Mutations in a minibinder against a pectinesterase inhibitor domain protein

Target, a pectinesterase inhibitor domain-containing protein from Cucumis melo: MAADSGNKDRINRICRQMEEFAFCSQTFHRSLKGGSADYIGLTGIANNQAYTKATSTFGYVEELLRSVSDPTLKNALIVCENAYKVVKDSFGEGIQSFAQRDYRGMLNAERIAPRAQASCTSIFSTTPPPKQNPLSQINREMRILIAMAIVSGSSIG

Starting binder, 66 residues: MISFPEFAKELAKEAKKELKKRGVDLKDPTVKIVLSIIARERYAQAGYNELTDGIDKDELFSELLK

In silico complex, binder last:
């Protein structure tokens, strides 16, 4: 196990727990722009990244729904629209608690996000599956961002 | 506080209306799955837990399909 030596060690400790270390590490370092952060700062970054991704994905899914004609894909996107609304609202509420230094309240608000996001991922694997998955990479990245926020937030203290 | 049967009835009305607008055939058996997923996640979003609140799956489907 590598020794902690400040900012890089905290990021590595979080990102070792992620499905994709590189995505996690690049996300934190891009947001820091050469600066440093403790676990509170990293939690703030992860919260904002998760909220922003969920908000943009919610809008993208609604855009896809305006043009989709395939019934199977349409049903999947409706599940995903709901999932991303829940994720967005969860992180919006979590960010408010975080701003008040209520980290337990933040984690409580965000605890429903993993299952909500998973409902979108899972609908693309159920019978019958849609012919294509326009959210495959988006869902993978969203899952990691949610985990980054929860793991970072759980490390405060 | 609204009970789950009341919550499910209101959700089902709104969801069915939206599904119809989007051209979904409400007689398609997959609509039950879609509605149950939506209801479960919205129920959790409202601060309830369907597992600890003792909600029966058949009761959920019954309210969603009325």
């Amino acid at each position: 196990m590598a020794a902690d030596s400040g900012n890089k060690d905290r990021i590595n400790r979080i990102c070792r727990q992620m499905e994709e270390f590189a995505f996690c590490s690049q996300t934190f370092h891009r947001s820091l722009k050469g600066g440093s952060a403790d676990y509170i700062g990293l939690t703030g970054i992860a919260n904002n990244q998760a909220y922003t991704k969920a908000t943009s994905t919610f809008g993208y899914v609604e855009e896809l729904l305006r043009s989709v004609s395939d019934p199977t894909l349409k049903n999947a996107l409706i599940v995903c629209e709901n999932a991303y609304k829940v994720v967005k609202d969860s992180f919006g509420e979590g960010i408010q608690s975080f701003a008040q230094r209520d980290y337990r309240g933040m984690l409580n608000a965000e605890r429903i996000a993993p299952r909500a996001q998973a409902s979108c991922t899972s609908i693309f694997s159920t019978t019958p599956p849609p012919k294509q998955n326009p959210l495959s990479q988006i869902n993978r990245e969203m899952r990691i961002l949610i985990a980054m926020a929860i793991v970072s937030g759980s490390s405060i203290g | 506080m609204i009970s789950f049967p009341e919550f499910a009835k209101e959700l089902a009305k709104e969801a069915k209306k939206e599904l119809k607008k989007r051209g979904v055939d409400l007689k398609d058996p997959t609509v039950k799955i879609v509605l149950s997923i939506i209801a479960r996640e919205r129920y959790a979003q409202a601060g309830y837990n369907e597992l600890t609140d003792g909600i029966d799956k058949d009761e959920l489907f019954s309210e969603l399909l009325k």

The site was a helical surface of the target, with hydrophobic Ile78, Val79, Val86 and Ile112 lying among polar Asn75 and Asn82 and charged Glu81, Asp89 and Arg115. The binder met it mainly through helix 2, with Leu19 and Arg22 contributing from helix 1. All structures and binding effects are model predictions, and experiments might show otherwise. Each mutant was made from, and compared with, the baseline, meaning the best design up to that point.

Arg42Glu reversed the charge of a helix 2 residue that lay against target Asn82 and hydrogen bonded to it. Predicted affinity decreased sharply, and no reliable binding pose emerged. The lost hydrogen bond may have mattered, as may placing an acid near a surface bearing Glu81 and Asp89.

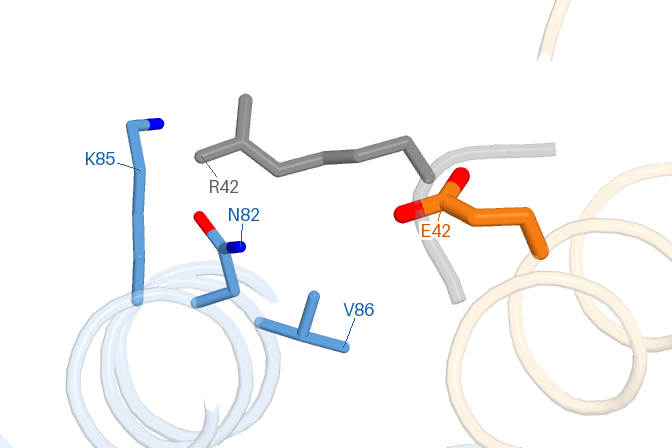
Arg42Glu, with the old side chain in gray, the new one in orange, and target Asn82, Lys85 and Val86 in blue. In every panel, a dashed line is a polar contact in that particular model; a bond that most other predictions lack is treated as absent in the text.

Asp28Leu+Arg40Asp changed a loop residue that grazed target Asn75 and a helix 2 arginine resting against the like-charged target Arg115. The pair was predicted to destabilize the complex greatly. The binder could not be placed with confidence, so any benefit from an acid facing Arg115 was apparently outweighed.

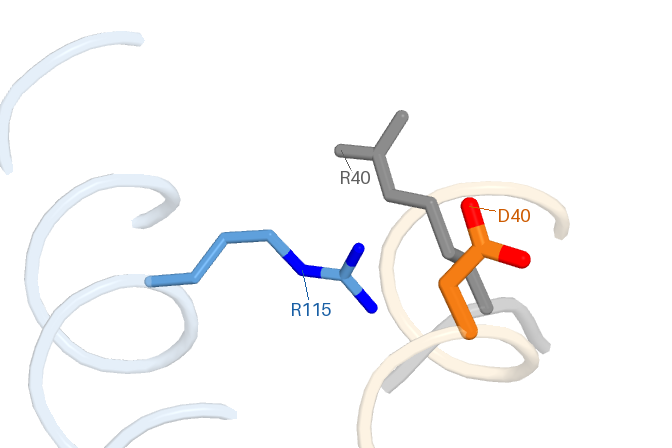
Arg40Asp beside target Arg115, with the mutant overlaid on the baseline pose.

Leu19Glu+Asp28His replaced the helix 1 leucine covering target Ile78, along with the loop aspartate near Asn75. This was expected to hurt binding badly, and the pose became uncertain. A carboxylate is a poor partner for isoleucine, although either mutation could have been responsible.

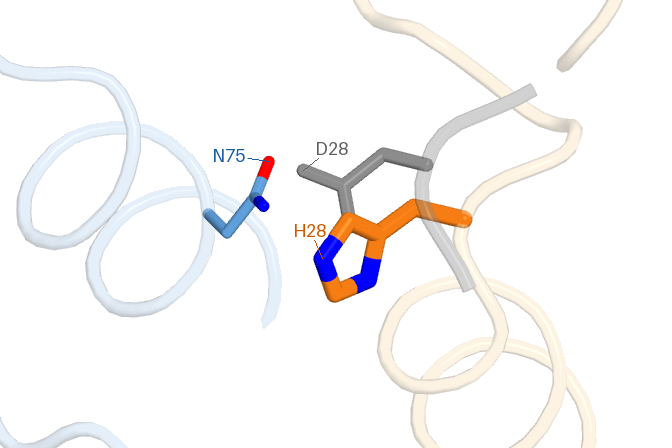
Asp28His near target Asn75, overlaid on the baseline pose.

Arg42Asn+Gln45Arg altered the partner of target Asn82 and a helix 2 glutamine that touched target Val86 and Ile112 while hydrogen bonding to Asp89. A large decrease in predicted affinity followed, with no dependable pose. Arginine could in principle pair with Asp89, but disturbing both polar contacts may have cost more.

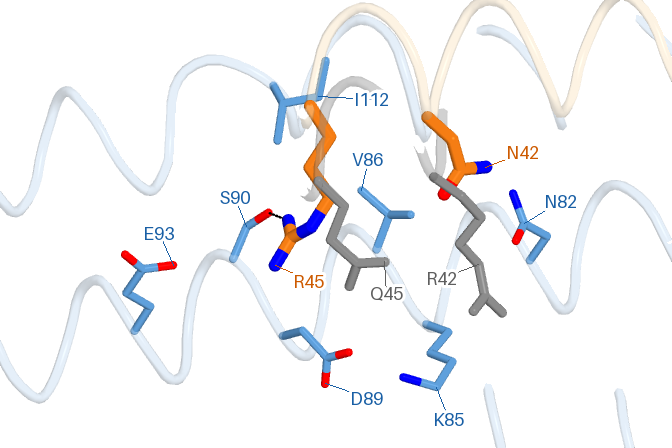
Arg42Asn+Gln45Arg with target residues including Asn82, Asp89 and Ile112.

Val34Lys exchanged a helix 2 valine nestled against target Asn75 and Val79. It was predicted to destabilize the complex severely, leaving the binder's position unresolved. A long, charged side chain probably could not be accommodated where a compact, nonpolar one had fitted.

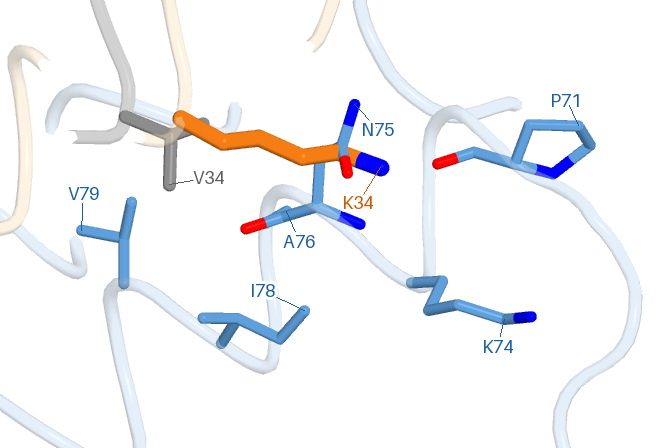
Val34Lys near target Asn75, Ile78 and Val79, overlaid on the baseline pose.

Asp28Phe changed only the loop residue at the edge of target Asn75. Predicted affinity decreased steeply, and no clear pose remained. So slight a contact does not explain the result; the aspartate may instead have shaped the loop leading into helix 2, which would fit the earlier mutants that removed it.

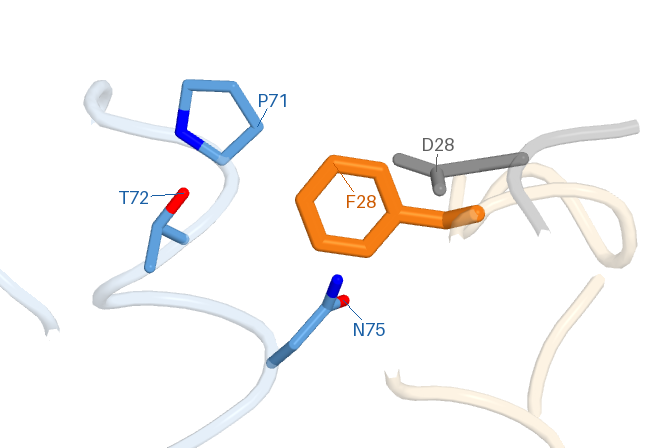
Asp28Phe with target Pro71, Thr72 and Asn75.

Arg40Tyr put a neutral aromatic ring in place of the arginine beside target Arg115. Predicted affinity increased greatly, and this mutant became the baseline. Tyr40 lay against Arg115 and hydrogen bonded to it, probably turning a repulsive contact into a favorable one. Elsewhere, binder Glu50 lost its salt bridge to Arg115, and binder Arg42 came close to the like-charged target Lys85.

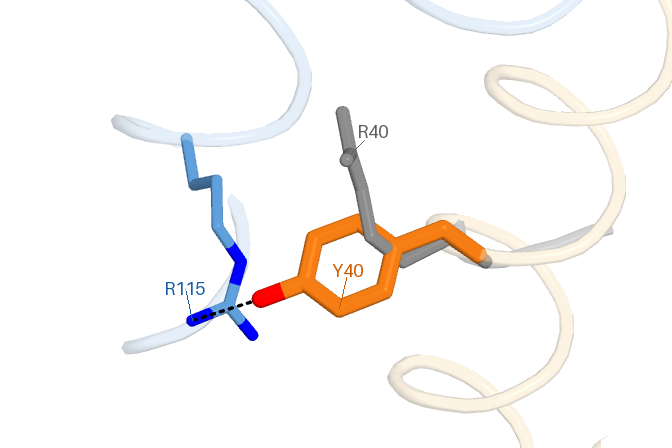
Arg40Tyr beside target Arg115.

Tyr40Arg+Gln45Glu reverted the tyrosine bonded to target Arg115 and placed an acid at the position contacting target Asp89 and Ile112. The combination was expected to hurt considerably and gave no trustworthy pose. Both mutations plausibly set like charges opposite each other.

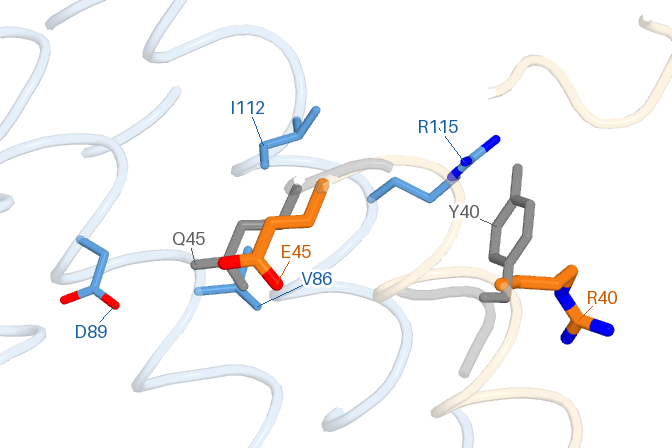
Tyr40Arg+Gln45Glu with target Val86, Asp89, Ile112 and Arg115.

Gln45Glu alone kept Tyr40 and changed just the amide bonded to target Asp89. This was enough to decrease predicted affinity sharply and leave the pose undefined. Glutamate has nearly the shape of glutamine, so the likely cause was trading a hydrogen bond donor for a charge that repels Asp89.

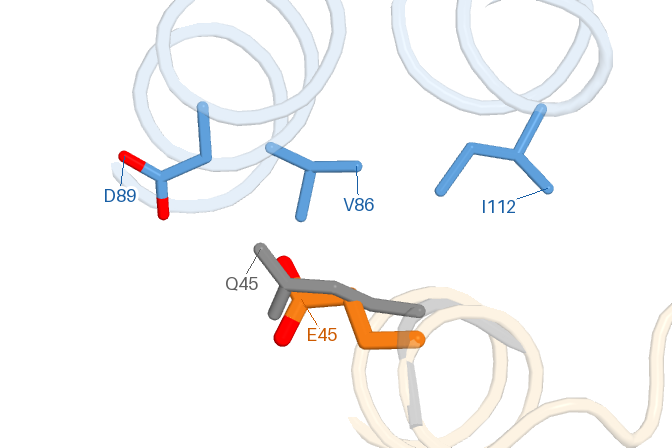
Gln45Glu near target Val86, Asp89 and Ile112, overlaid on the baseline pose.

Arg42Thr+Ala44Glu shortened the arginine bonded to target Asn82 near Lys85, and enlarged a helix 2 alanine that brushed target Ile112 and Arg115. The complex was predicted to be strongly destabilized, with no settled arrangement. Losing the hydrogen bond or crowding Ile112 with an acid could each have contributed.

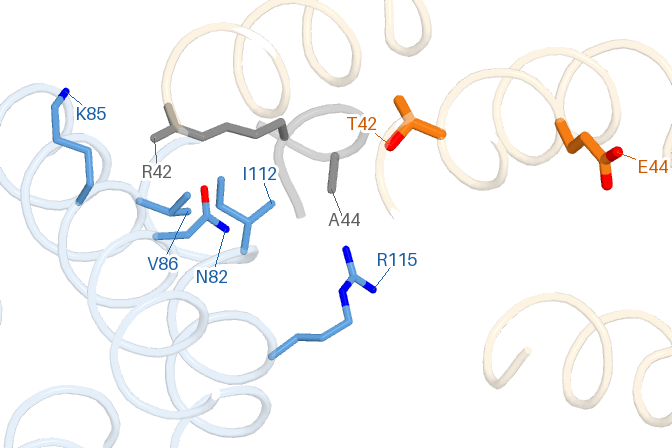
Arg42Thr+Ala44Glu near target Asn82, Lys85, Ile112 and Arg115, overlaid on the baseline pose.

Gly23Thr+Ala44Met added bulk at a loop glycine just reaching target Lys74 and at the alanine near Ile112 and Arg115. Predicted affinity decreased by a wide margin. The binder shifted, with Met44 meeting target Ala147 and Thr23 making no lasting contact. One or both positions may have needed a small residue to keep the original fit.

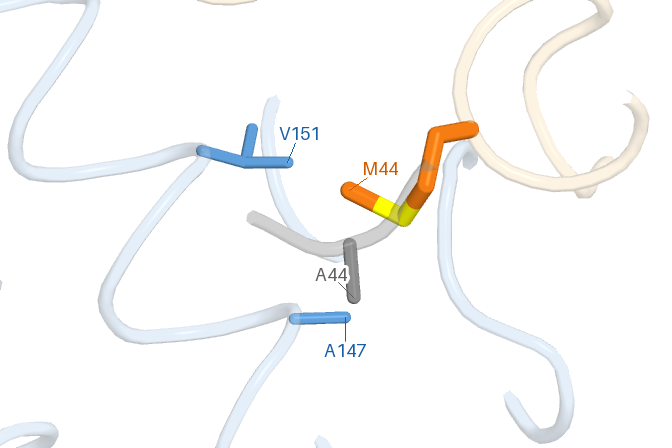
Ala44Met with target Ala147 and Val151, with the baseline binder overlaid on the new pose.

Glu41Asn+Leu51Pro changed a helix 2 glutamate lying against target Arg115 and Ala116, and a loop leucine with no consistent target contact. The pair was predicted to stabilize the complex, and both mutations entered the baseline. Asn41 still touched Ala116 and hydrogen bonded to target Asn82 and Ser119, while Pro51 found no steady partner. Binder Arg42 lost its bond to Asn82, and binder Lys57 approached the like-charged Arg115. The short amide, able to donate and accept hydrogen bonds, offers a plausible explanation, but its effect was not separated from that of the proline.

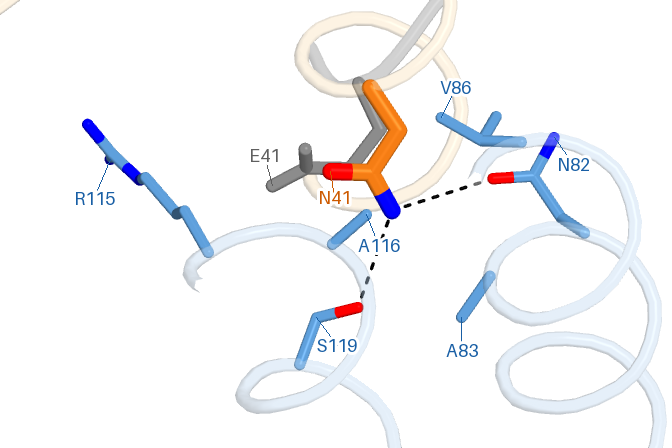
Glu41Asn with target residues including Asn82, Arg115, Ala116 and Ser119.

Gln45Trp introduced a large ring where the glutamine bonded to target Asp89 and touched Ile112. It was expected to hurt binding greatly. Trp45 spread across target Asp89, Ser90, Glu93 and Ile112, and binder Arg22 gained contact with Ile78, but the Asp89 hydrogen bond was gone. Covering acidic groups without bonding to them was probably costly.

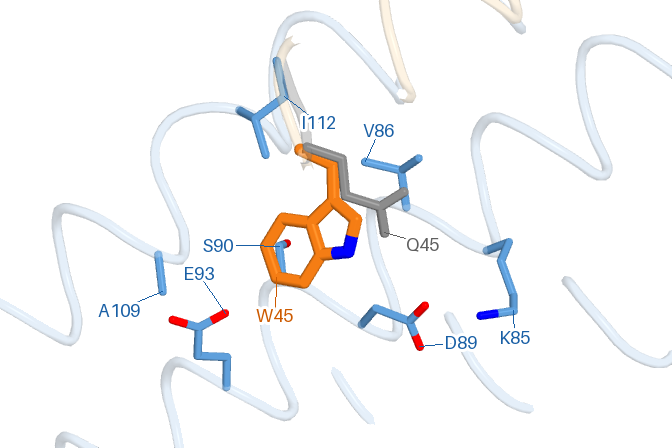
Gln45Trp with target residues including Asp89, Ser90, Glu93 and Ile112.

Ile38Asn+Arg42His replaced a helix 2 isoleucine resting on target Asn82 and the arginine, which now only skimmed Asn82 and Lys85. Predicted affinity decreased substantially. Both new residues touched and hydrogen bonded to Asn82, while binder Asn41 lost its own bond there. The added polar groups may have competed for one partner while sacrificing nonpolar packing.

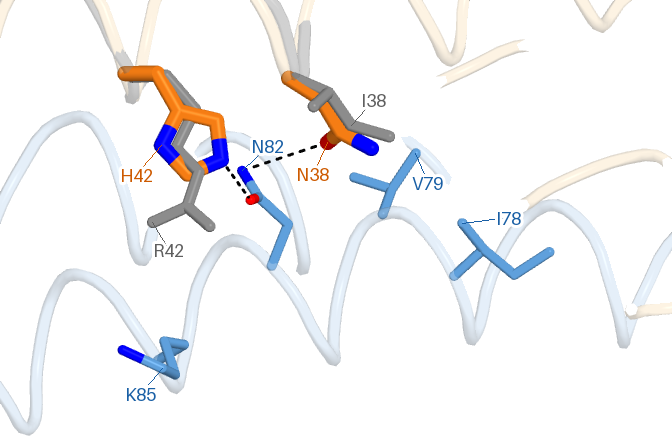
Ile38Asn+Arg42His with target Ile78, Val79, Asn82 and Lys85.

Ile33Val trimmed a helix 2 residue in marginal contact with target Ile123. Predicted affinity was essentially unchanged, and the baseline was kept. Valine made the same faint contact, suggesting that the extra carbon had contributed little.

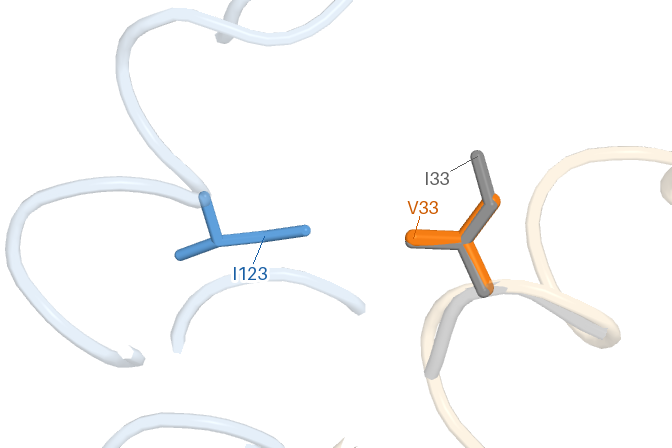
Ile33Val beside target Ile123.

Gln45Met substituted a nonpolar chain of similar length for the amide contacting target Asp89 and Ile112. The change was predicted to destabilize the complex. Met45 fitted against target Val86, Asp89 and Ile112, but this packing apparently did not make up for the missing hydrogen bond.

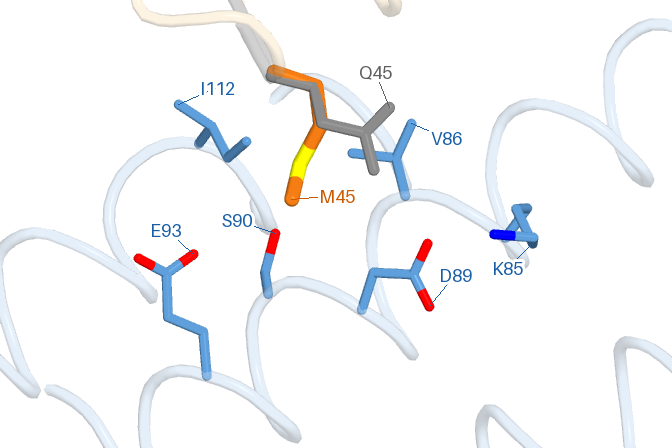
Gln45Met with target residues including Val86, Asp89 and Ile112.

Arg42Thr, this time alone, shortened the arginine lightly touching target Asn82 and Lys85. It was expected neither to help nor to hurt appreciably and was not adopted. Thr42 only grazed Asn82. With binder Asn41 now bonding to that residue, the arginine had probably become dispensable.

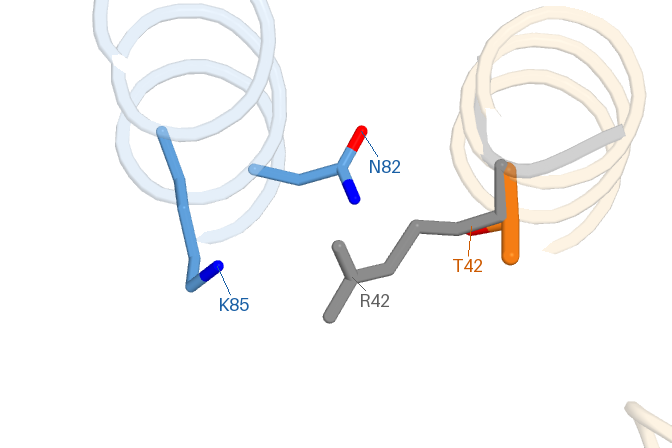
Arg42Thr with target Asn82 and Lys85.

The best design overall carried Arg40Tyr+Glu41Asn+Leu51Pro, with a confidently modelled interface and much higher predicted affinity than the starting binder.

Final binder: MISFPEFAKELAKEAKKELKKRGVDLKDPTVKIVLSIIAYNRYAQAGYNEPTDGIDKDELFSELLK

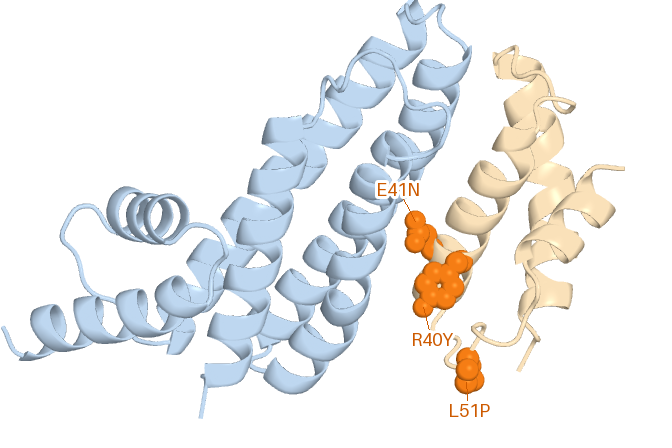
The final complex, with the target in pale blue, the binder in pale orange, and side chains that differ from the start as orange spheres.

Taken together, the predictions favored a binder helix presenting neutral hydrogen bonding groups to this site: tyrosine at position 40 against target Arg115, glutamine at 45 for Asp89, and asparagine at 41 (tested only alongside Pro51) between Asn82 and Ser119. Nonpolar binder residues supplied the packing, with Leu19 on target Ile78, Val34 and Ile37 on Val79, and Ile38 on Asn82. Binder Arg22 held target Glu81 through a salt bridge and Lys74 through a backbone hydrogen bond, while Asp28 and Thr30 bonded to target Asn75.

The predictions disfavored like charges facing target Arg115 or Asp89, lysine at binder position 34, glutamate at 42, replacement of Asp28, and nonpolar bulk in place of the Gln45 hydrogen bond. Polar residues at 19 or 38 and larger ones at 23 or 44 also appeared unfavorable, although only in double mutants. Position 33 tolerated valine, and position 42 tolerated threonine in the design where Asn41 engaged target Asn82.